# Binding an arginine-rich face of a GIY-YIG domain protein

A tyrosine on a β-strand offers a distinctive aromatic surface in this site, amid helices and loops rich in arginine and lysine. The target is a GIY-YIG domain-containing protein from the Terrabacteria group, possibly a single domain of it, and the binder is a helical miniprotein of 84 residues. All structures and binding effects here are computed and await experimental testing.

Target sequence: MAPEKNTAEEETAYVYLLLCGDGTYYCGYTVDMERRLAAHRAGKGAKYTRGRGLLTLVYLERLPNKRAALCREAALKRLPRSRKEALLQSPGNLAGGENGNHL

Starting binder: PKTADEYLNDVIEALLEIARDDPKRRAELLQVRAEPDEFTLDQLLSILENTYMELVEEGVEVSEAEQQAFDAARDEFAAFVKSQ

Folding the sequences together gives this model.
């Protein structure tokens, strides 16, 4: 059996929220959060985040695959702002190192 | 008026132009175009935005014209999805 290839091939994915410099939230998904965040901060992100000043990763959730992340992203995008803010306080939020193993 | 497929195809065509030198990404985009019913419209929009971001992360040089074309097609598709 190939060593741990299944873990990488399970394609662990992430759903995230960025707080933009203008106070708005951006929601997305990715398989590589470090590269994704670097792209956003370099001004190469989606139109919504380009030129919006300091981008802060405020929510991060690990999912077992892209399909799960895609479903979760859709659910998060529909949340009103107050619910998104409550989510930032949830114990499952990996942003800020609560579970230290992410990324 | 444009159909869901026409909005989707406009975004995919913009991405195919950006991915002109990436046969793996082009095959993925063509697969999405061939079987869009596997996903909801919201999911399709997210898949296409993620594909754009991954191309940028891989170092693809996106011209201003290509960026504007993608943004315009994506905005029109997003507006259509919201109207459904």
């Amino acid at each position: 059996m190939a060593p741990e290839k299944n873990t990488a091939e399970e394609e662990t994915a992430y759903v995230y929220l960025l707080l933009c410099g203008d106070g708005t939230y951006y929601c997305g998904y990715t398989v590589d959060m470090e590269r994704r965040l670097a792209a956003h901060r370099a001004g190469k992100g989606a139109k919504y985040t380009r030129g919006r000043g300091l981008l802060t990763l405020v929510y991060l959730e690990r999912l077992p695959n892209k399909r799960a992340a895609l479903c979760r992203e859709a659910a998060l995008k529909r949340l009103p702002r107050s619910r998104k803010e409550a989510l930032l306080q949830s114990p499952g939020n990996l942003a800020g190192g609560e579970n230290g193993n992410h990324l | 008026p444009k159909t869901a497929d026409e909005y989707l195809n406009d975004v995919i065509e913009a991405l195919l132009e950006i991915a002109r030198d990436d046969p793996k990404r082009r095959a993925e985009l063509l697969q999405v175009r061939a079987e869009p019913d596997e996903f909801t419209l919201d999911q399709l929009l997210s898949i296409l935005e993620n594909t754009y971001m991954e191309l940028v992360e891989e170092g693809v040089e996106v011209s201003e014209a290509e960026q504007q074309a993608f943004d315009a097609a994506r905005d029109e598709f997003a507006a259509f999805v919201k109207s459904q």

Mutations always refer to the binder. Each trial modifies the reference, the best design so far, and is compared with it.

## Helix 3 along the target's Tyr29 and Arg36

Trial 1, E38Q/E54W/E57A, is predicted to impair binding severely. The model cannot place this variant confidently. In the reference, binder Glu38 and Glu57 form salt bridges with target Arg67 and Arg36, so stripping three acids from a binder facing a basic surface is a plausible cause.

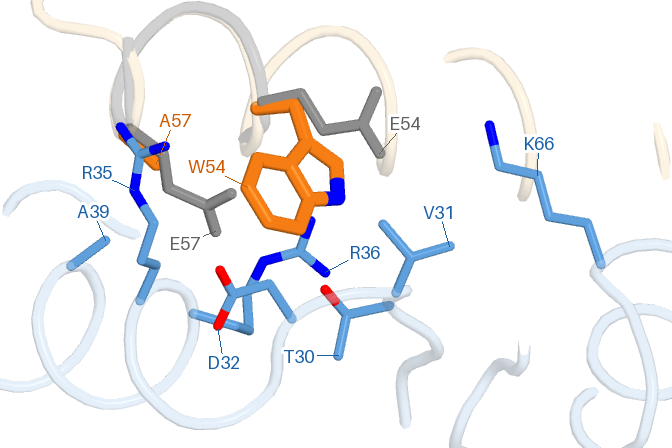
E54W and E57A near target Arg35, Arg36 and Lys66, overlaid on the reference pose, with old side chains gray, new ones orange and target residues blue. The close-ups each come from a single predicted structure, whose polar contacts are dashed; only those that persist from model to model count as bonds in the text.

With I47T/N50W/V56Y in trial 2, predicted binding is greatly reduced. Binder Trp50 still lies against target Tyr29 but lacks the asparagine's hydrogen bond to Arg36, and the smaller Thr47 only grazes target Leu70. Binder Tyr56 adds contact with target Ala39, apparently too little to compensate.

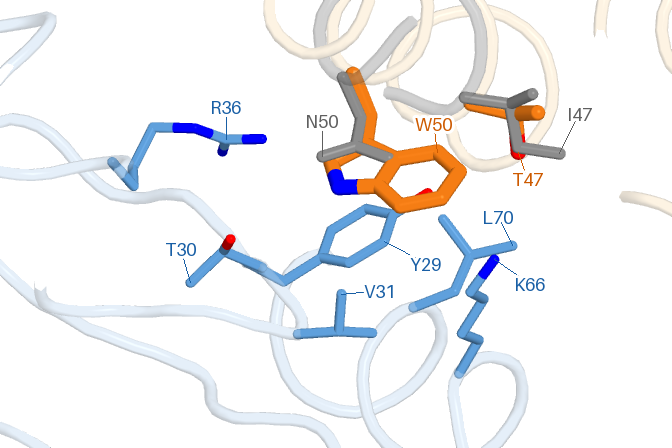
N50W and I47T beside target Tyr29, Arg36 and Leu70.

Trial 3, S46I/N50F/E57Y, is far less likely to bind, by the model. No reliable pose emerges. Bulky groups replace the binder's polar partners for target Glu73 and Arg36, which may both crowd the interface and leave those charges unsatisfied.

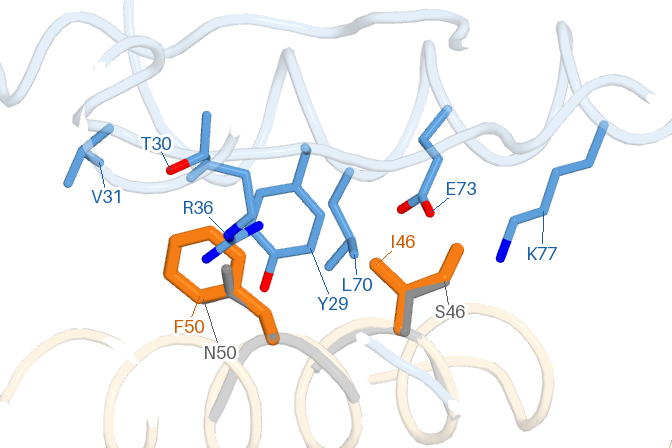
N50F and S46I overlaid on the reference pose, near target Tyr29, Arg36 and Glu73.

N50W/M53Q, in trial 4, sharply reduces predicted binding. Binder Trp50 spreads from target Tyr29 to Leu70 and hydrogen-bonds to Glu73, while Gln53 bonds to Tyr26. Both positions give up their contact with target Arg36, suggesting that new contacts elsewhere are a poor substitute.

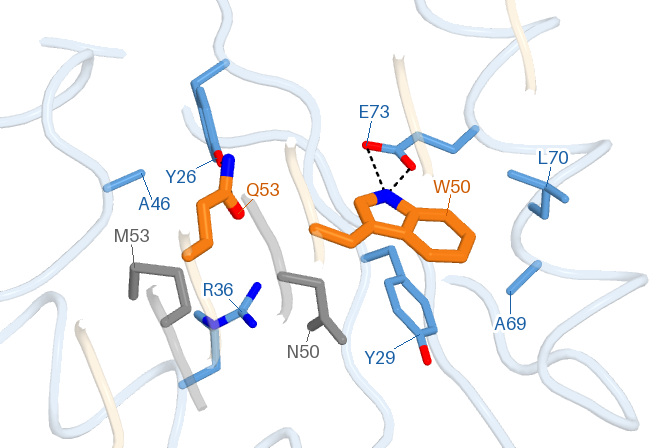
M53Q and N50W among target Tyr26, Tyr29, Arg36 and Glu73.

## The target's Arg35 and the edges of the site

In trial 5, D42A/E58D improves predicted binding and becomes the reference. Binder Glu58 only brushed target Arg35, whereas the shorter Asp58 forms a salt bridge with it. Ala42 drops a marginal contact with target Arg78, and binder Glu49 now pairs with Lys77. The Arg35 bridge is an appealing explanation, though neither mutation is tested alone.

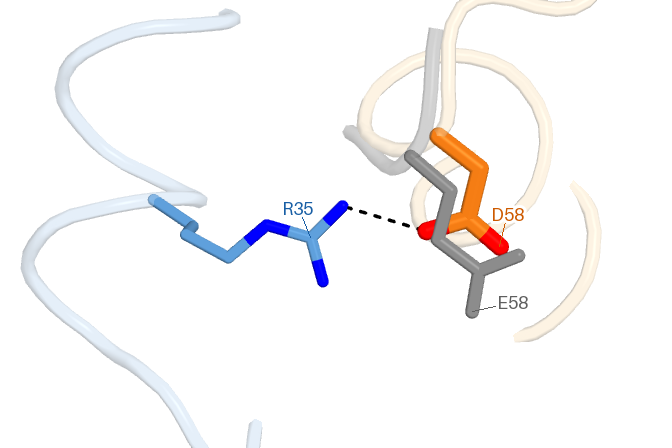
E58D beside target Arg35.

Trial 6 introduces K24A/E54D and is less likely to bind, by the model. Binder position 24 has no lasting target contact, while Asp54 gains a salt bridge to target Arg36. However, binder Glu57 trades its backbone hydrogen bond with Arg35 for a salt bridge, and binder Arg25 approaches that same positive charge. These rearrangements may offset the gain.

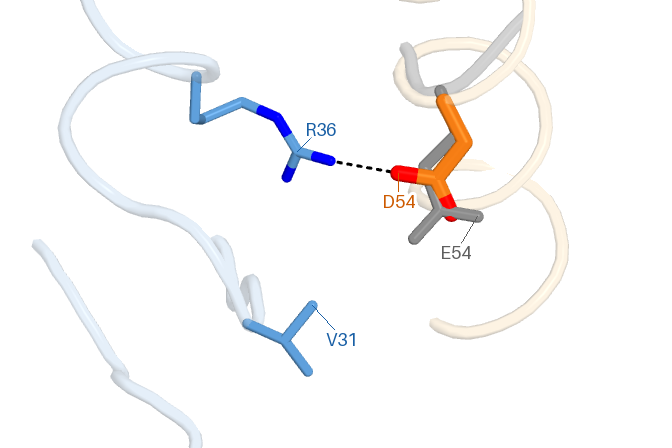
E54D near target Val31 and Arg36.

Q43L/Y52F/E57I, in trial 7, is predicted to impair binding greatly. Binder Leu43 extends its packing from target Leu70 to Cys71, but Phe52 slips off target Ala46. Ile57 keeps the backbone bond and packing at target Arg35 yet cannot form a salt bridge with Arg36, hinting that the charge at position 57 matters.

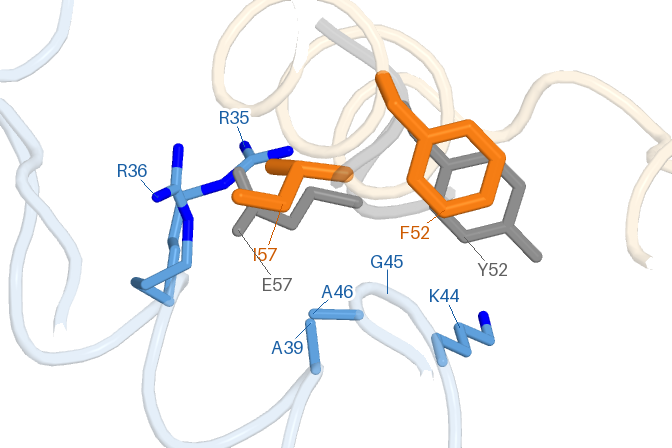
E57I and Y52F near target Arg35, Arg36, Gly45 and Ala46.

Predicted binding is reduced by E54D/A78E in trial 8. Binder Asp54 again pairs with target Arg36, and Glu78 makes no stable contact. As in trial 6, binder Asn50 loses a hydrogen bond to target Tyr29, so the shorter acid may unsettle its neighbours.

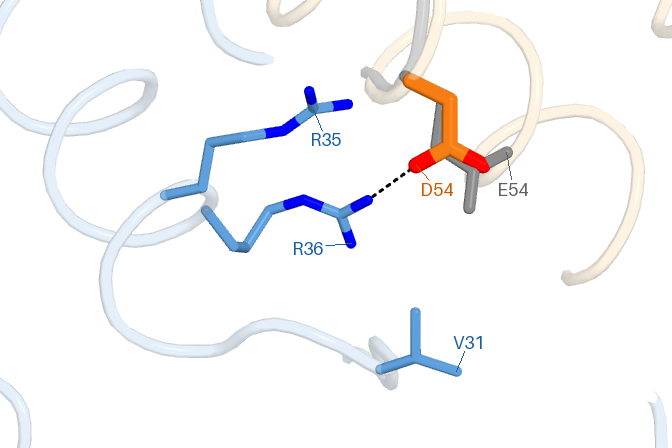
E54D near target Val31, Arg35 and Arg36.

Trial 9, E38G/Q67M/R74P, is predicted to impair binding. Binder Gly38 loses the salt bridge to target Arg67, Met67 merely skims Arg50, and Pro74 gives up packing on Tyr48. Glycine and proline also tend to destabilize helices, so the binder's fold may contribute.

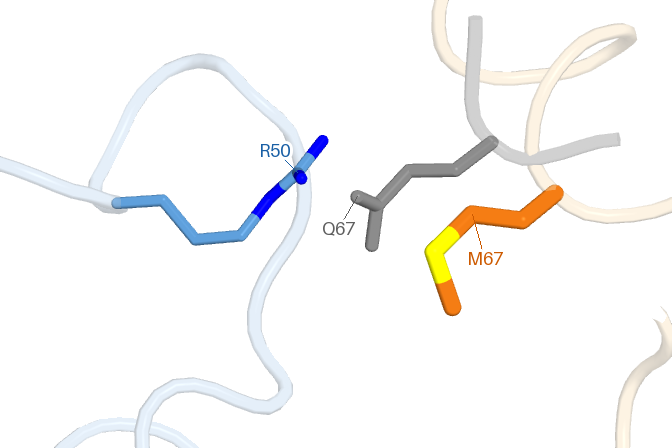
Q67M beside target Arg50.

By the model, T51I/D58E makes the binder of trial 10 less likely to bind. Restoring glutamate at binder position 58 loses the salt bridge to target Arg35. Position 51 stays clear of the target, which supports a preference for aspartate at 58, although an indirect effect of Ile51 remains possible.

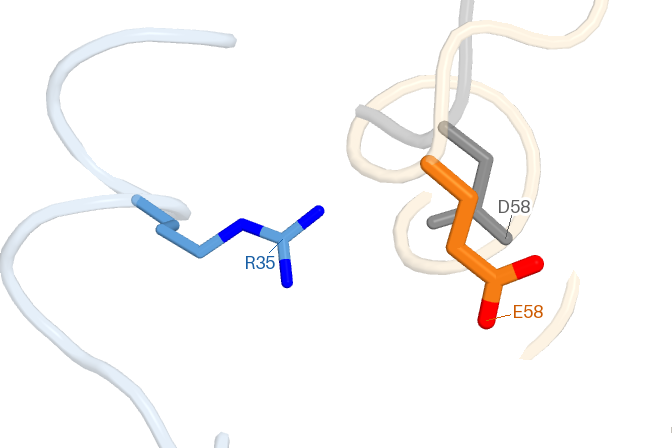
D58E beside target Arg35.

## The middle of the binding face

Predicted binding is much reduced in trial 11, with S46L/N50H. Binder His50 keeps hydrogen bonds to target Tyr29, through that residue's backbone, and to Arg36. Leu46 rests on Leu70 and Glu73 but cannot reproduce the serine's bonds to Glu73 and Lys77. Losing that hydroxyl may be the cost, though histidine's extra bulk could also matter.

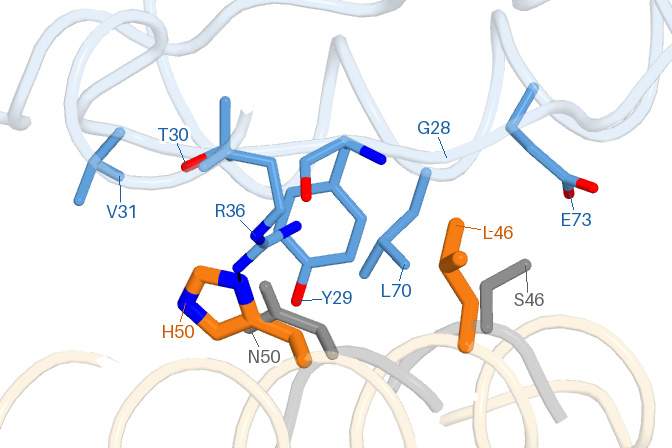
S46L and N50H among target Tyr29, Arg36, Leu70 and Glu73.

Trial 12 combines E38Y/M53F/E57T and is far less likely to bind, by the model. Binder Phe53 covers more of the target, including Ala39 and His40. Yet Tyr38 has only a hydrogen bond and packing in place of the Arg67 salt bridge, and Thr57 loses target Arg36. Broader packing does not seem to make up for the missing charges.

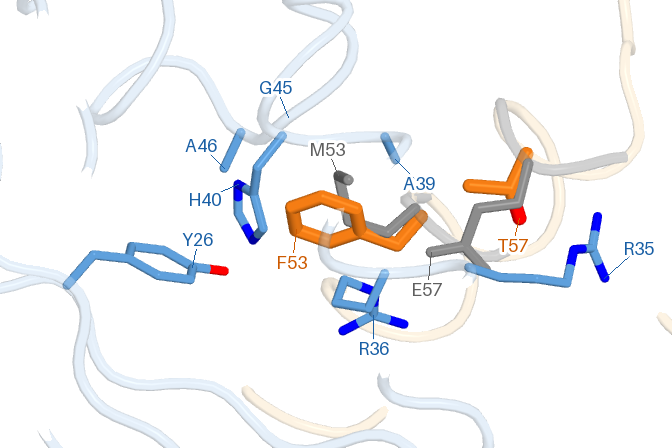
M53F and E57T near target Arg35, Arg36, Ala39 and His40.

Q43I/N50R, in trial 13, is predicted to impair binding heavily. The pose is too uncertain to read contacts from. Arginine at binder position 50 would put a long, positive side chain where asparagine bonded to target Arg36, so repulsion or crowding is plausible.

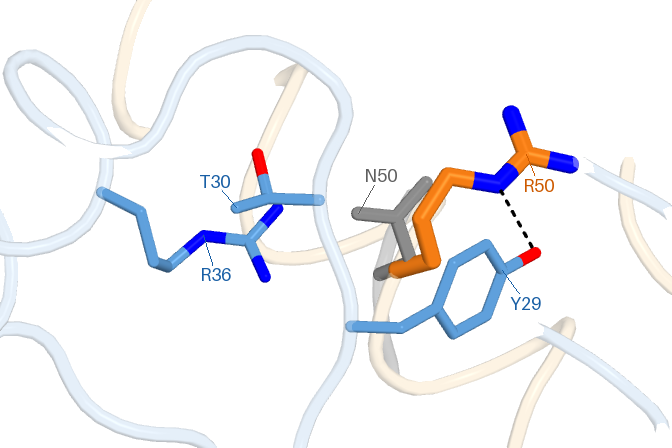
N50R near target Tyr29, Thr30 and Arg36.

## Helices 3 and 4 along the target's loop

Trial 14 carries E49V/D71Y, and its predicted binding is reduced. Binder Val49 loses the hydrogen bond to target Tyr26 and the salt bridge to Lys77. Tyr71 still lies against target Lys47 and bonds to the Gly45 backbone, but no longer pairs with Arg50. Either lost acid could account for the result.

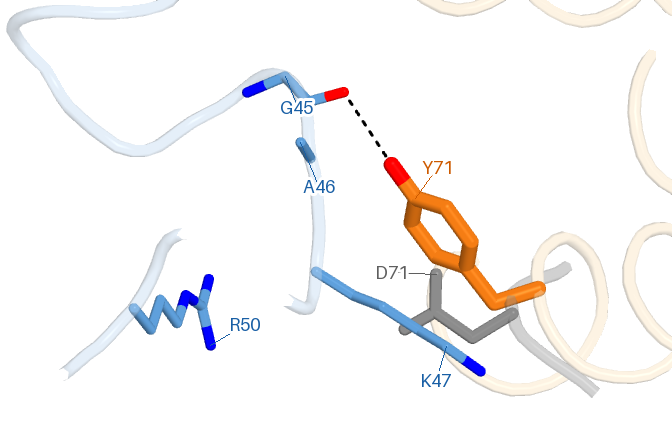
D71Y beside target Gly45, Lys47 and Arg50.

E49D/D58E/R74F leaves trial 15 less likely to bind, by the model. Binder Asp49 holds target Tyr26 but no longer reaches Lys77, and Phe74 loses contact with Tyr48. Glu58 again fails to bridge to Arg35, consistent with trial 10.

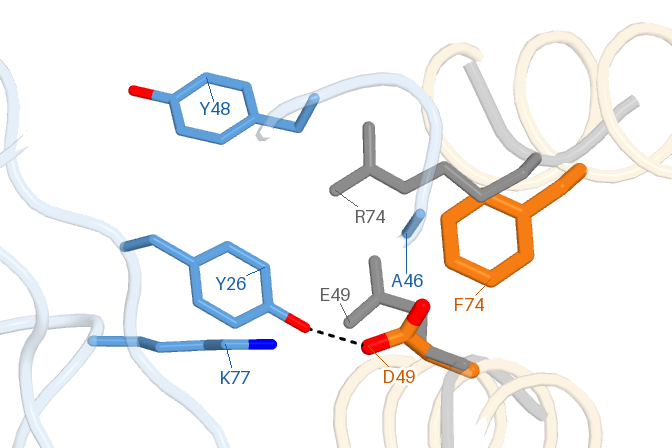
E49D and R74F near target Tyr26, Tyr48 and Lys77.

For P36A/R74Y/A78E in trial 16, predicted binding is improved, and this variant becomes the reference. None of the new residues touches the target consistently, so direct contacts do not explain the gain. Binder Met53 picks up target His40 and Ala46, while Glu49 moves away from both Lys77 and the like-charged Glu73. Replacing proline may steady helix 2, and the more negative charge may suit this basic target.

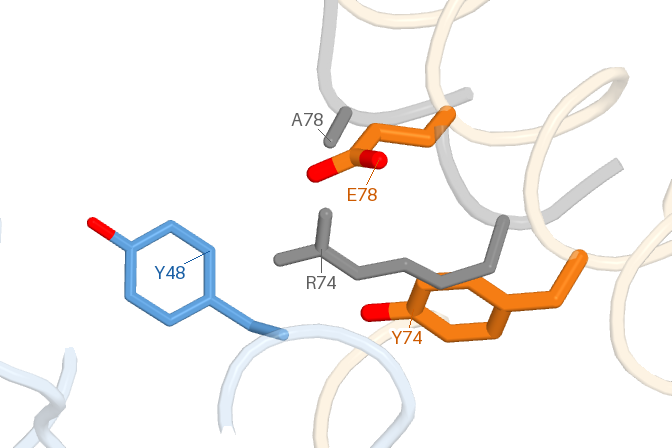
R74Y and A78E, with target Tyr48.

Trial 17, E28D/S46Y/Y52R, is predicted to impair binding. Binder Tyr46 lies across the target helix from Leu70 to Lys77 but forfeits the serine's hydrogen bonds. Arg52 bonds to the target backbone at Lys44 and Gly45 while approaching the positive Arg50, and Asp28 stays off the interface. Lost bonds and repulsion may both contribute.

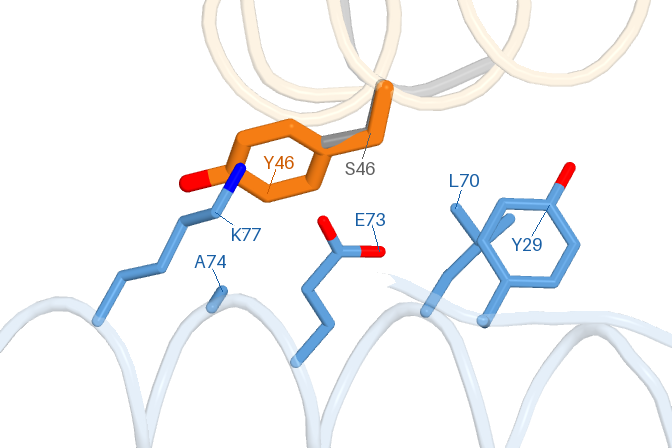
S46Y near target Tyr29, Leu70, Glu73 and Lys77.

## What the target favors

The best design comes from trial 16 and carries P36A/D42A/E58D/R74Y/A78E. It is far more likely to bind than the starting design, by the model, and its interface is predicted with confidence.

Final binder: PKTADEYLNDVIEALLEIARDDPKRRAELLQVRAEADEFTLAQLLSILENTYMELVEDGVEVSEAEQQAFDAAYDEFEAFVKSQ

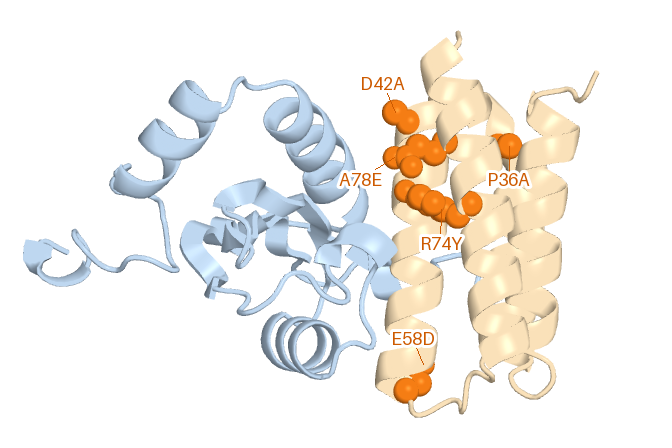
The final complex, with the target pale blue, the binder pale orange and side chains that differ from the start as orange spheres.

The predictions favor a binder whose helix 3 presents small polar groups at the centre. Binder Ser46 bonds to target Glu73 and Lys77, and Asn50 bonds to Arg36 while resting on Tyr29. Around them, acids meet the target's positive charges: binder Glu57 with Arg36, Asp58 with Arg35, Glu54 with Lys66, Asp71 with Arg50 and Asp75 with Lys47. Length appears to count, with aspartate favored at 58 and glutamate at 54 and at 49, which bonds to target Tyr26.

Packing comes from binder Phe39, Gln43 and Ile47 around target Leu70, and from the flexible Met53 against target Arg36, His40, Gly45 and Ala46.

The predictions argue against larger residues at binder positions 46 and 50, removing the acid at 57, and placing positive charge beside the target's arginines. Every mutation came with others, so these preferences are inferred from patterns across trials. Overall, the model favors keeping well-placed hydrogen bonds and salt bridges over trading them for more hydrophobic contact.